Scientist: What sort of surface does this binder cover?

Colleague: A mostly helical patch, with adjoining loops, on cofilin, the actin-binding protein of Schizosaccharomyces pombe. It mixes acidic side chains with aromatic and aliphatic ones. All structures and outcomes here are model predictions, not experimental results.

Scientist: The target sequence is: MSFSGVKVSPECLEAFQELKLGKSLRYVVFKMNDTKTEIVVEKKSTDKDFDTFLGDLPEKDCRYAIYDFEFNLGEGVRNKIIFISWSPDVAPIKSKMVYSSSKDTLRRAFTGIGTDIQATDFSEVAYETVLEKVTRK

The starting antibody Fv is: VH: QVQLVQSGAEVKKPGASVKVSCKAFGYTSTRPDYHWVRQAPGQGLEWVGWINASNGNTRYAQKFQGRVTMTRDTSISTAYMELSRLRSDDTAVYYCARPKKGYSHIPASWGQGTMVTVSS VL: DIQMTQSPSSVSASVGDRVTIACQASQYINILLNWYQQRPGKAPQLLIYAASNLESGVPSRFSGSGSGTDFTLTINSLQPEDFATYYCQQYQSKTLTFGGGTKLEIK

Predicted complex (target, then binder):
Amino acid sequence: MSFSGVKVSPECLEAFQELKLGKSLRYVVFKMNDTKTEIVVEKKSTDKDFDTFLGDLPEKDCRYAIYDFEFNLGEGVRNKIIFISWSPDVAPIKSKMVYSSSKDTLRRAFTGIGTDIQATDFSEVAYETVLEKVTRK
Amino acid sequence: QVQLVQSGAEVKKPGASVKVSCKAFGYTSTRPDYHWVRQAPGQGLEWVGWINASNGNTRYAQKFQGRVTMTRDTSISTAYMELSRLRSDDTAVYYCARPKKGYSHIPASWGQGTMVTVSS
Amino acid sequence: DIQMTQSPSSVSASVGDRVTIACQASQYINILLNWYQQRPGKAPQLLIYAASNLESGVPSRFSGSGSGTDFTLTINSLQPEDFATYYCQQYQSKTLTFGGGTKLEIK
Repeated sequence: MSFSGVKVSPECLEAFQELKLGKSLRYVVFKMNDTKTEIVVEKKSTDKDFDTFLGDLPEKDCRYAIYDFEFNLGEGVRNKIIFISWSPDVAPIKSKMVYSSSKDTLRRAFTGIGTDIQATDFSEVAYETVLEKVTRK
Repeated sequence: QVQLVQSGAEVKKPGASVKVSCKAFGYTSTRPDYHWVRQAPGQGLEWVGWINASNGNTRYAQKFQGRVTMTRDTSISTAYMELSRLRSDDTAVYYCARPKKGYSHIPASWGQGTMVTVSS
Repeated sequence: DIQMTQSPSSVSASVGDRVTIACQASQYINILLNWYQQRPGKAPQLLIYAASNLESGVPSRFSGSGSGTDFTLTINSLQPEDFATYYCQQYQSKTLTFGGGTKLEIK
């Protein structure tokens, strides 16, 4: 039972482990079920195109996501897993409140993630914005 | 494929204002950012500013702060740039551009340009 | 604002030559640098983003390298259609700046 009373589906943990250990998944998108009682997996993807991922974030509702972020600063390819809390300004207020209060319950289940991103519009999850955050000391 | 079509050439006197439009065609994007970049005859590219069309937030180059206003009408997929108190050195081609998919600050799809001439 | 310095301001070269254009930032910009090609009378076209990634449809004879403050655009085996002006552009800051441009003339 989470702080908000929202449960985390076992599939969420399984998807995280698949992404972290399996090296085939690029990202996973999570959402609340229709009754907002449980966090479930909405989509798992192997698509490496970052814009495809951004297209899976709805303009008018909240989501959570994990992304295996790949980058190269000229010294070889690096990967870092990031956690994204997507909460657009135009999302329903009740949705923003439930996602905000349930974030920590989901996030704590994902051990080994060092970079968290809270975003309210696409400029805050644009590739260059994510890159700057994952490469910051 | 997004296509950007800009309003036509303008001739203005010093002290006037100009408003250039930029209409997007091709597909609806959840990332409706626009950049404005100008180029004086025979000169290089100069960034004027940026607007996030979904929330109206703007950022302008310091040189234009106080003289430029960027707006949008999301119902017709159109961005606008208004430059006031025009001077002869504002004579330039003004481009709008939309960012590469997945980014906000990589101008990638460009309009055809709008020539603005400021002369007495 | 981050100043971008391009060199050379112009270069003249023959078809088949290798040409290198340099771009230097006044402060650290990570890899957040783009290269554009602009043919006379046309809008700029994105060639390279994030220092080294080719935009879709750009010929493989173009390559980019660098990080931090020093960046290079290389054109291998120069072709007649490469006659254009080339610009670098940083996006580390949210106030974008372009280099002064390098005009490439084909002999």

How do we refer to their residues?

Colleague: H: marks the binder's heavy chain and L: its light chain, while target residues have no prefix. Numbering is sequential along each chain. Every step is compared with the baseline, the best design so far. That is initially the starting Fv, which has no reliable predicted placement on cofilin.

Scientist: What does H:K101Y do in CDR-H3?

Colleague: It is predicted to bind just as poorly as the baseline. A flexible, positive side chain becomes an aromatic one, but neither version settles into a dependable position, so the lysine stays.

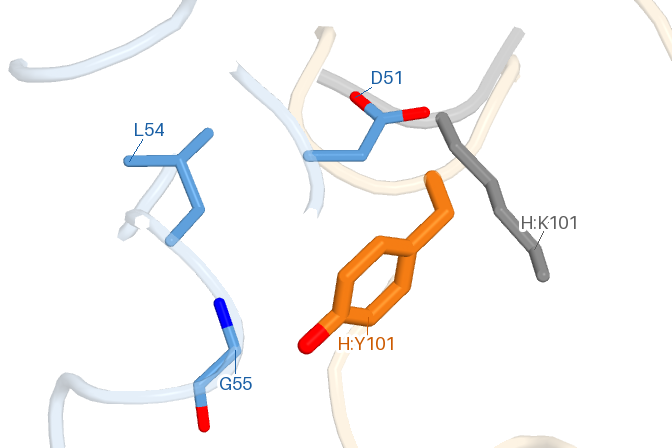
H:K101Y is shown with target D51, L54 and G55, the old side chain in gray, the new in orange and target residues in blue. These views use one predicted model apiece and draw its polar contacts as dashes; only those that persist from model to model count as bonds in the text.

Scientist: And H:H105P, further along that loop?

Colleague: Predicted binding stays equally poor. Proline restricts the backbone and removes histidine's hydrogen-bonding ring, yet the placement remains uncertain. The substitution is dropped.

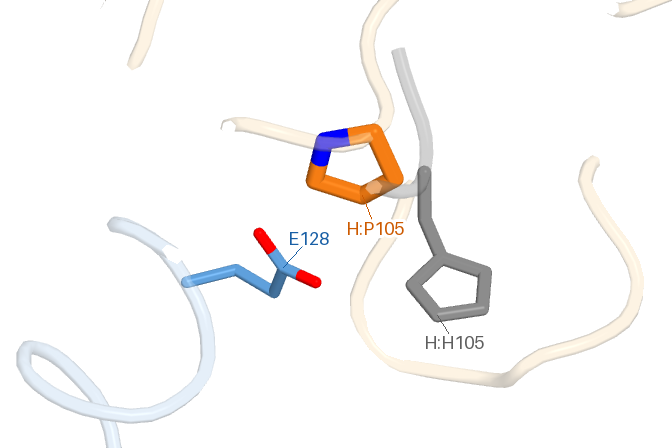
H:H105P is shown with target E128.

Scientist: What about H:T30Y in CDR-H1 together with H:G102I in CDR-H3?

Colleague: The pair is predicted to bind no better. Both substitutions add bulk that could bury surface, but no trustworthy interface emerges, and neither is kept.

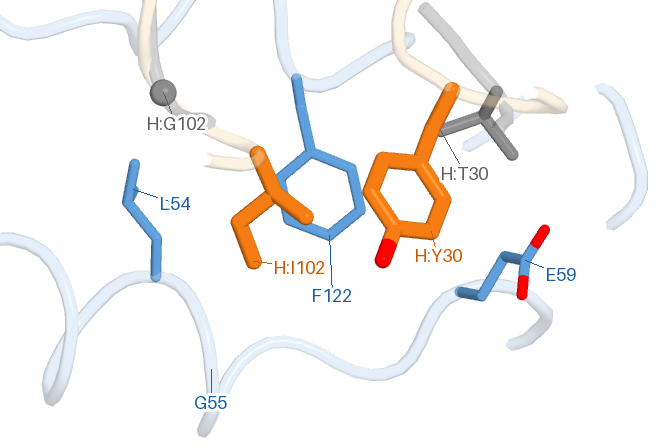
H:T30Y and H:G102I appear with target L54, G55, E59 and F122, the old binder superimposed on the new pose.

Scientist: Suppose CDR-H3 takes H:G102S and H:S104Q.

Colleague: That is predicted to leave binding as poor as before. Serine adds a hydroxyl and glutamine has a longer polar reach, but they have no dependable partners to examine. The baseline stands.

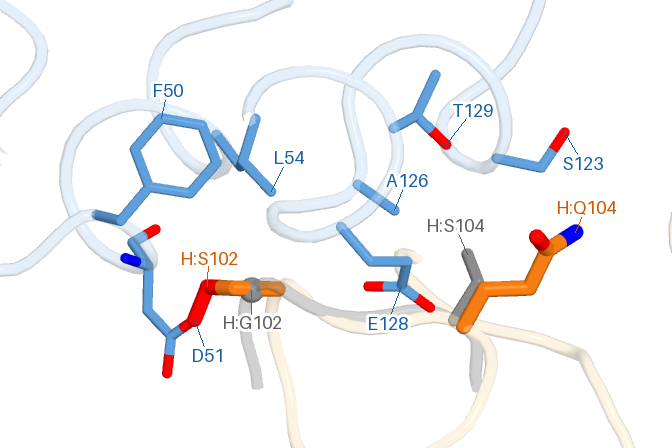
H:G102S and H:S104Q appear with target residues including D51, S123 and E128.

Scientist: How does H:S104Q fare alongside L:Y91L in CDR-L3?

Colleague: It makes no difference to predicted binding. With a smaller, aliphatic side chain replacing the light-chain tyrosine, the Fv still lacks a clear position, and both substitutions are set aside.

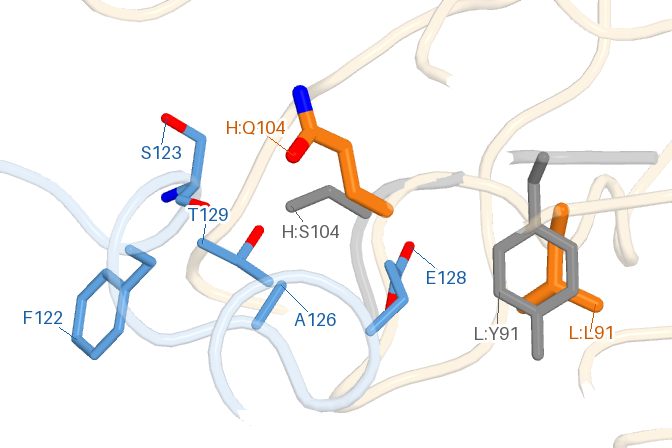
H:S104Q and L:Y91L are drawn with target F122, S123, A126, E128 and T129.

Scientist: What happens with H:K101R?

Colleague: The variant is predicted to bind as poorly as the start. Arginine keeps the positive charge and offers more hydrogen-bond donors, but that does not anchor this Fv. The baseline keeps lysine.

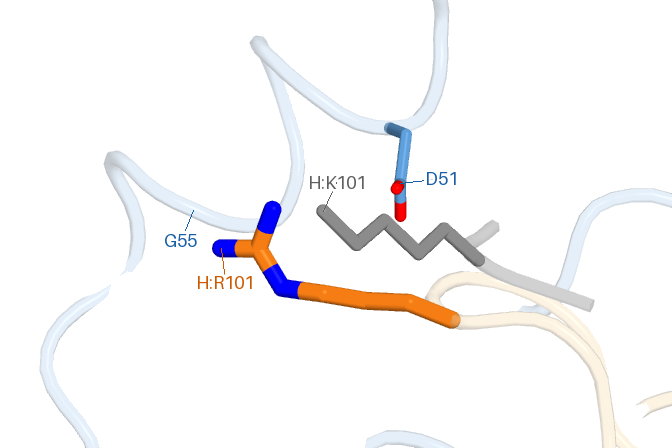
H:K101R is drawn with target D51 and G55.

Scientist: And H:S104H?

Colleague: No change in binding is predicted. Exchanging a small hydroxyl for an imidazole ring leaves the complex unresolved, so serine remains.

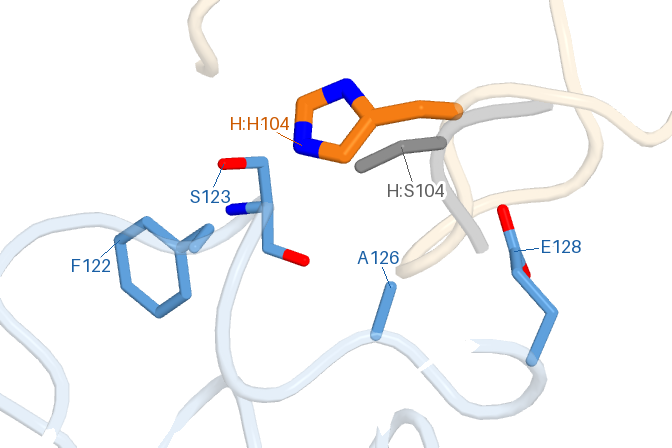
H:S104H is shown with target F122, S123, A126 and E128.

Scientist: What if H:S104Q comes with L:N30L in CDR-L1?

Colleague: That combination is also predicted to bind equally poorly, and is not kept. Leucine makes the light-chain loop more hydrophobic, but without a credible placement we cannot say what it would touch.

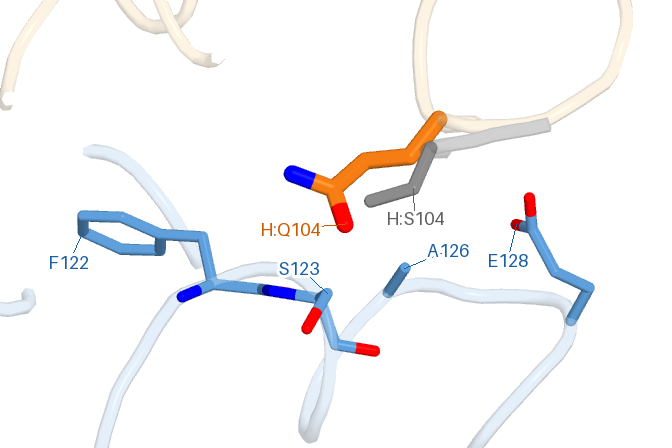
H:S104Q is drawn with target F122, S123, A126 and E128.

Scientist: What does H:N55Y do in CDR-H2?

Colleague: It is predicted neither to boost nor to diminish binding. A small amide becomes a large aromatic ring, the placement stays doubtful, and the starting Fv remains the baseline.

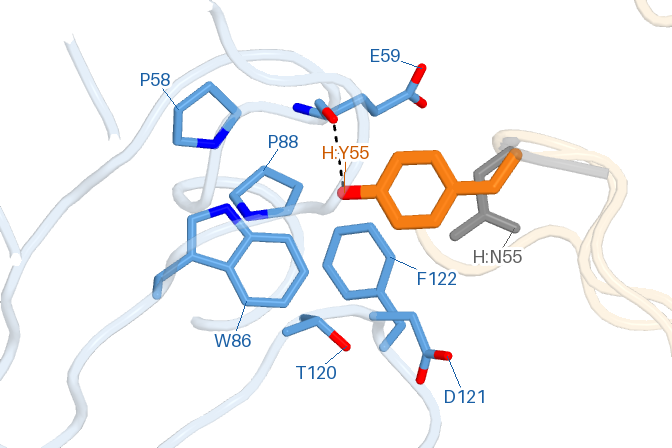
H:N55Y appears with target residues including E59, W86 and D121, the old binder overlaid on the new pose.

Scientist: How about H:P32Y in CDR-H1?

Colleague: It is predicted to bind far better, and becomes the baseline. The Fv now has a defined position, in which H:Y32 hydrogen-bonds to target D51 on a helix. A tyrosine hydroxyl is a good donor for that carboxylate. Removing proline may also free the loop to take a more suitable shape, though this step cannot separate the two effects.

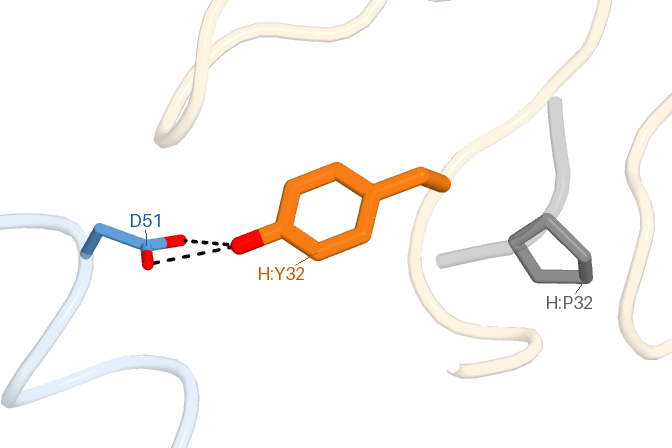
H:P32Y is shown with target D51.

Scientist: What about its neighbor, with H:R31L?

Colleague: That is predicted to bind far worse. In the baseline, H:R31 forms a salt bridge with target D51 and rests against L54 and F122. With leucine, the whole placement becomes unreliable again. Arginine probably suits this spot because it combines a long stem for packing with a charged tip, whereas leucine offers only hydrophobic surface. Arginine stays.

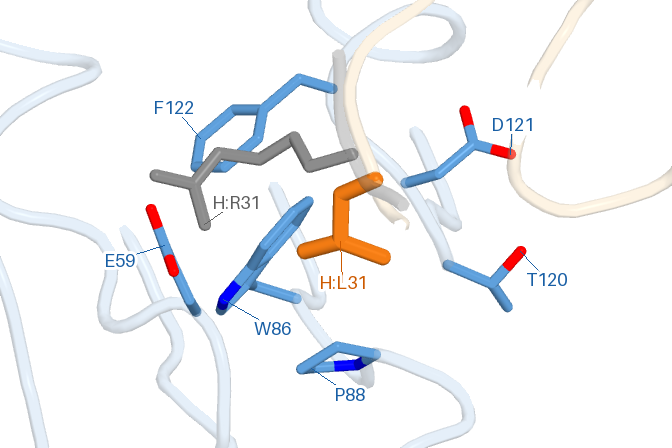
H:R31L appears with target residues including E59, W86 and F122, the old binder superimposed on the new pose.

Scientist: What do H:K101R and L:Y91L do together on this baseline?

Colleague: They are predicted to boost binding, and both carry forward. H:K101 lies against target D51; H:R101 keeps that contact and adds a salt bridge to it. At L:91, tyrosine and leucine both touch target E128. The salt bridge is a plausible explanation, but the substitutions arrive together, so neither can take the credit. Each appeared earlier without benefit, which suggests that they need an Fv that is already positioned, or each other.

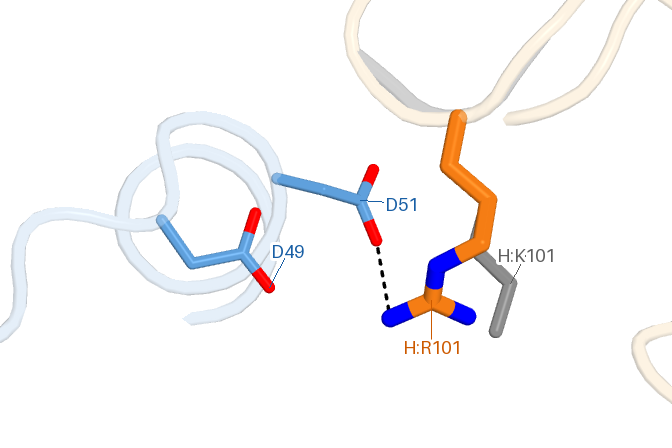
H:K101R is drawn with target D49 and D51.

Scientist: And H:R31Y with H:Y32K, in CDR-H1?

Colleague: The pair is predicted to be very harmful, so the baseline holds. H:Y31 still lies against target L54 and F122, but the salt bridge to D51 is gone. H:K32 finds no lasting partner, so the hydrogen bond from that position to D51 goes too.

Nearby, H:T30 trades its hydrogen bond to target E59 for packing against G55 and F122, H:S54 gains a bond to E59, and H:N52 loses its bond to D121. A positive charge one position along apparently cannot replace the original arrangement, although the loss cannot be assigned to either substitution alone.

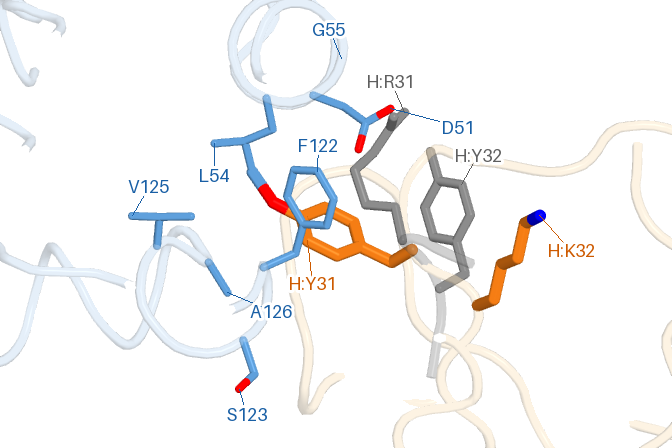
H:R31Y and H:Y32K appear with target residues including D51, L54, G55 and F122.

Scientist: What does H:H105F do in CDR-H3?

Colleague: It is predicted to be harmless, with binding about the same, and is not adopted. Histidine hydrogen-bonds to target E128 through both backbone and side chain, while phenylalanine keeps only the backbone bond.

Elsewhere, L:N30 gains contact with target L73, L:L32 gains contact with E132, and the bond from H:T30 to E59 becomes a backbone one. H:R31 loses contact with L54, and H:Y32 loses its bond to D51. Either the gains offset the losses, or those side-chain bonds contribute little here.

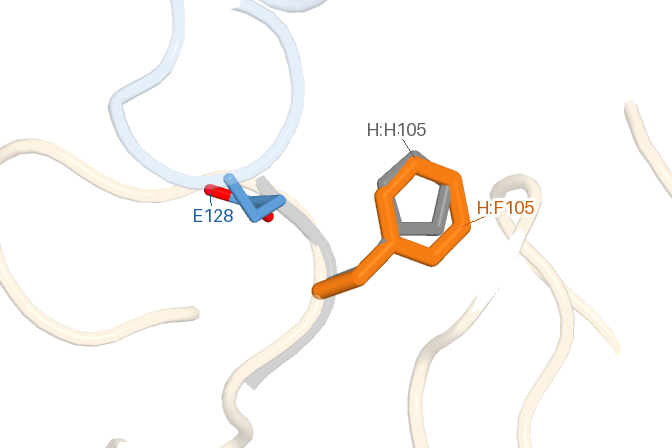
H:H105F is shown with target E128.

Scientist: And H:N52S in CDR-H2?

Colleague: Predicted binding is about the same, so asparagine stays. H:N52 touches and hydrogen-bonds to target D121, in a loop, whereas the shorter serine makes no persistent contact. Meanwhile H:N55 switches its hydrogen bond from D121 to D89, H:S54 settles against E59, and H:R101 gains a salt bridge to D49. With several acidic partners available, this surface may let the binder replace one polar contact with another.

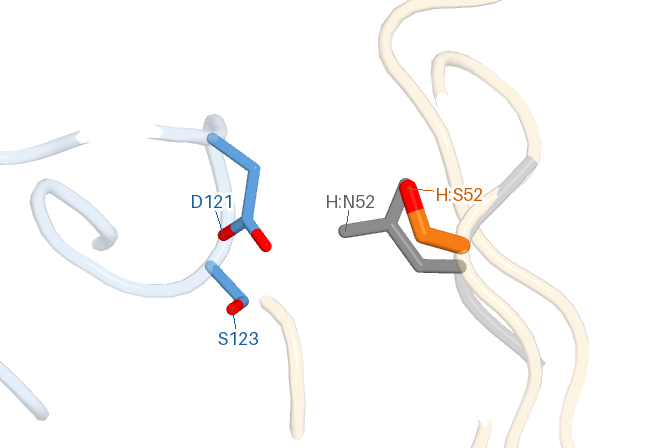
H:N52S is drawn with target D121 and S123.

Scientist: What about H:I106T in CDR-H3 with L:N30I in CDR-L1?

Colleague: Together they are predicted to be slightly helpful, and both join the baseline. Neither isoleucine nor threonine at H:106 makes steady contact with cofilin. L:N30 hydrogen-bonds to target T135, while L:I30 instead packs against E132 and T135 along a helix. H:Y103 also loses its contact with E128.

Isoleucine may fit well against the glutamate's hydrocarbon stem and the threonine's methyl group. However, an indirect effect of H:I106T on its loop could equally contribute to the small gain.

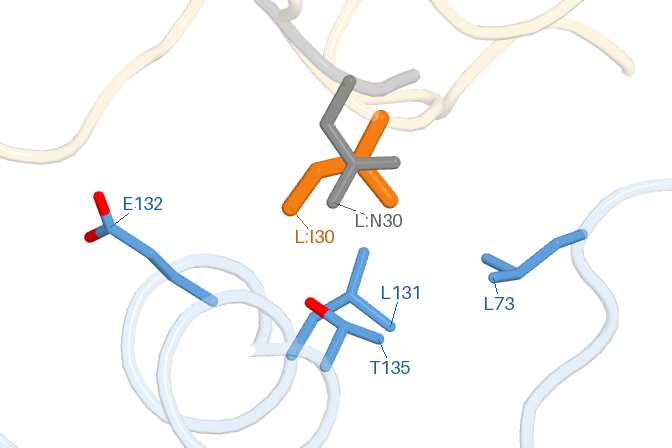
L:N30I is shown with target L73, L131, E132 and T135.

Scientist: What happens at that same position with L:I30F?

Colleague: It is predicted to diminish binding, and isoleucine is retained. Phenylalanine keeps the contact with target T135 and reaches L73 and L131, but gives up E132. Its neighbors lose packing: L:I31 with L73, and L:L32 with E128 and L131. H:Y103 regains E128, and L:K94 touches and hydrogen-bonds to T129, evidently without making up the difference. The larger ring seems to displace neighbors that already cover this hydrophobic patch.

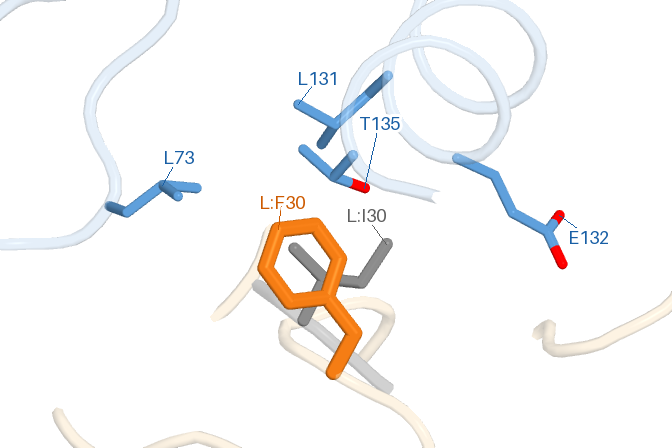
L:I30F is shown with target L73, L131, E132 and T135.

Scientist: Which design comes out best overall?

Colleague: The one carrying H:P32Y, H:K101R, H:I106T, L:N30I and L:Y91L. It is predicted to bind far better than the start, with a confidently modelled interface.

Its sequence is: VH: QVQLVQSGAEVKKPGASVKVSCKAFGYTSTRYDYHWVRQAPGQGLEWVGWINASNGNTRYAQKFQGRVTMTRDTSISTAYMELSRLRSDDTAVYYCARPKRGYSHTPASWGQGTMVTVSS VL: DIQMTQSPSSVSASVGDRVTIACQASQYIIILLNWYQQRPGKAPQLLIYAASNLESGVPSRFSGSGSGTDFTLTINSLQPEDFATYYCQQLQSKTLTFGGGTKLEIK

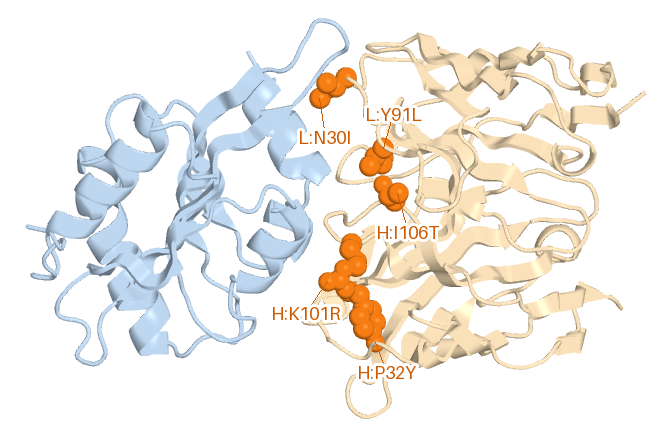
The whole final complex shows the target in pale blue and the binder in pale orange, with side chains that differ from the start as orange spheres.

Scientist: So what does this target want from a binder?

Colleague: The predictions favor arginines at H:31 and H:101, both forming salt bridges with target D51, with H:R31 also lying against F122. They strongly favor tyrosine over proline at H:32. Its hydrogen bond to D51 is not a steady feature of the final interface, so loop shape may be part of the benefit.

Around that center, small polar side chains meet acidic loop residues: H:S29 and H:T30 bond to target E59, and H:N52 and H:N55 to D121. CDR-H3 supplies backbone hydrogen bonds, from H:G102 to D51 and Y127 and from H:S104 and H:H105 to E128. The rings of H:Y103 and H:W50 rest on Y127 and S123, respectively. Serine at H:52 and phenylalanine at H:105 are each tolerated.

On the light chain, the favored design has medium-sized aliphatic side chains at L:30, L:31, L:32 and L:91, covering target L73 and the helix from E128 to T135. The predictions argue against proline at H:32, leucine at H:31, combining H:R31Y with H:Y32K, and a ring as bulky as phenylalanine's at L:30.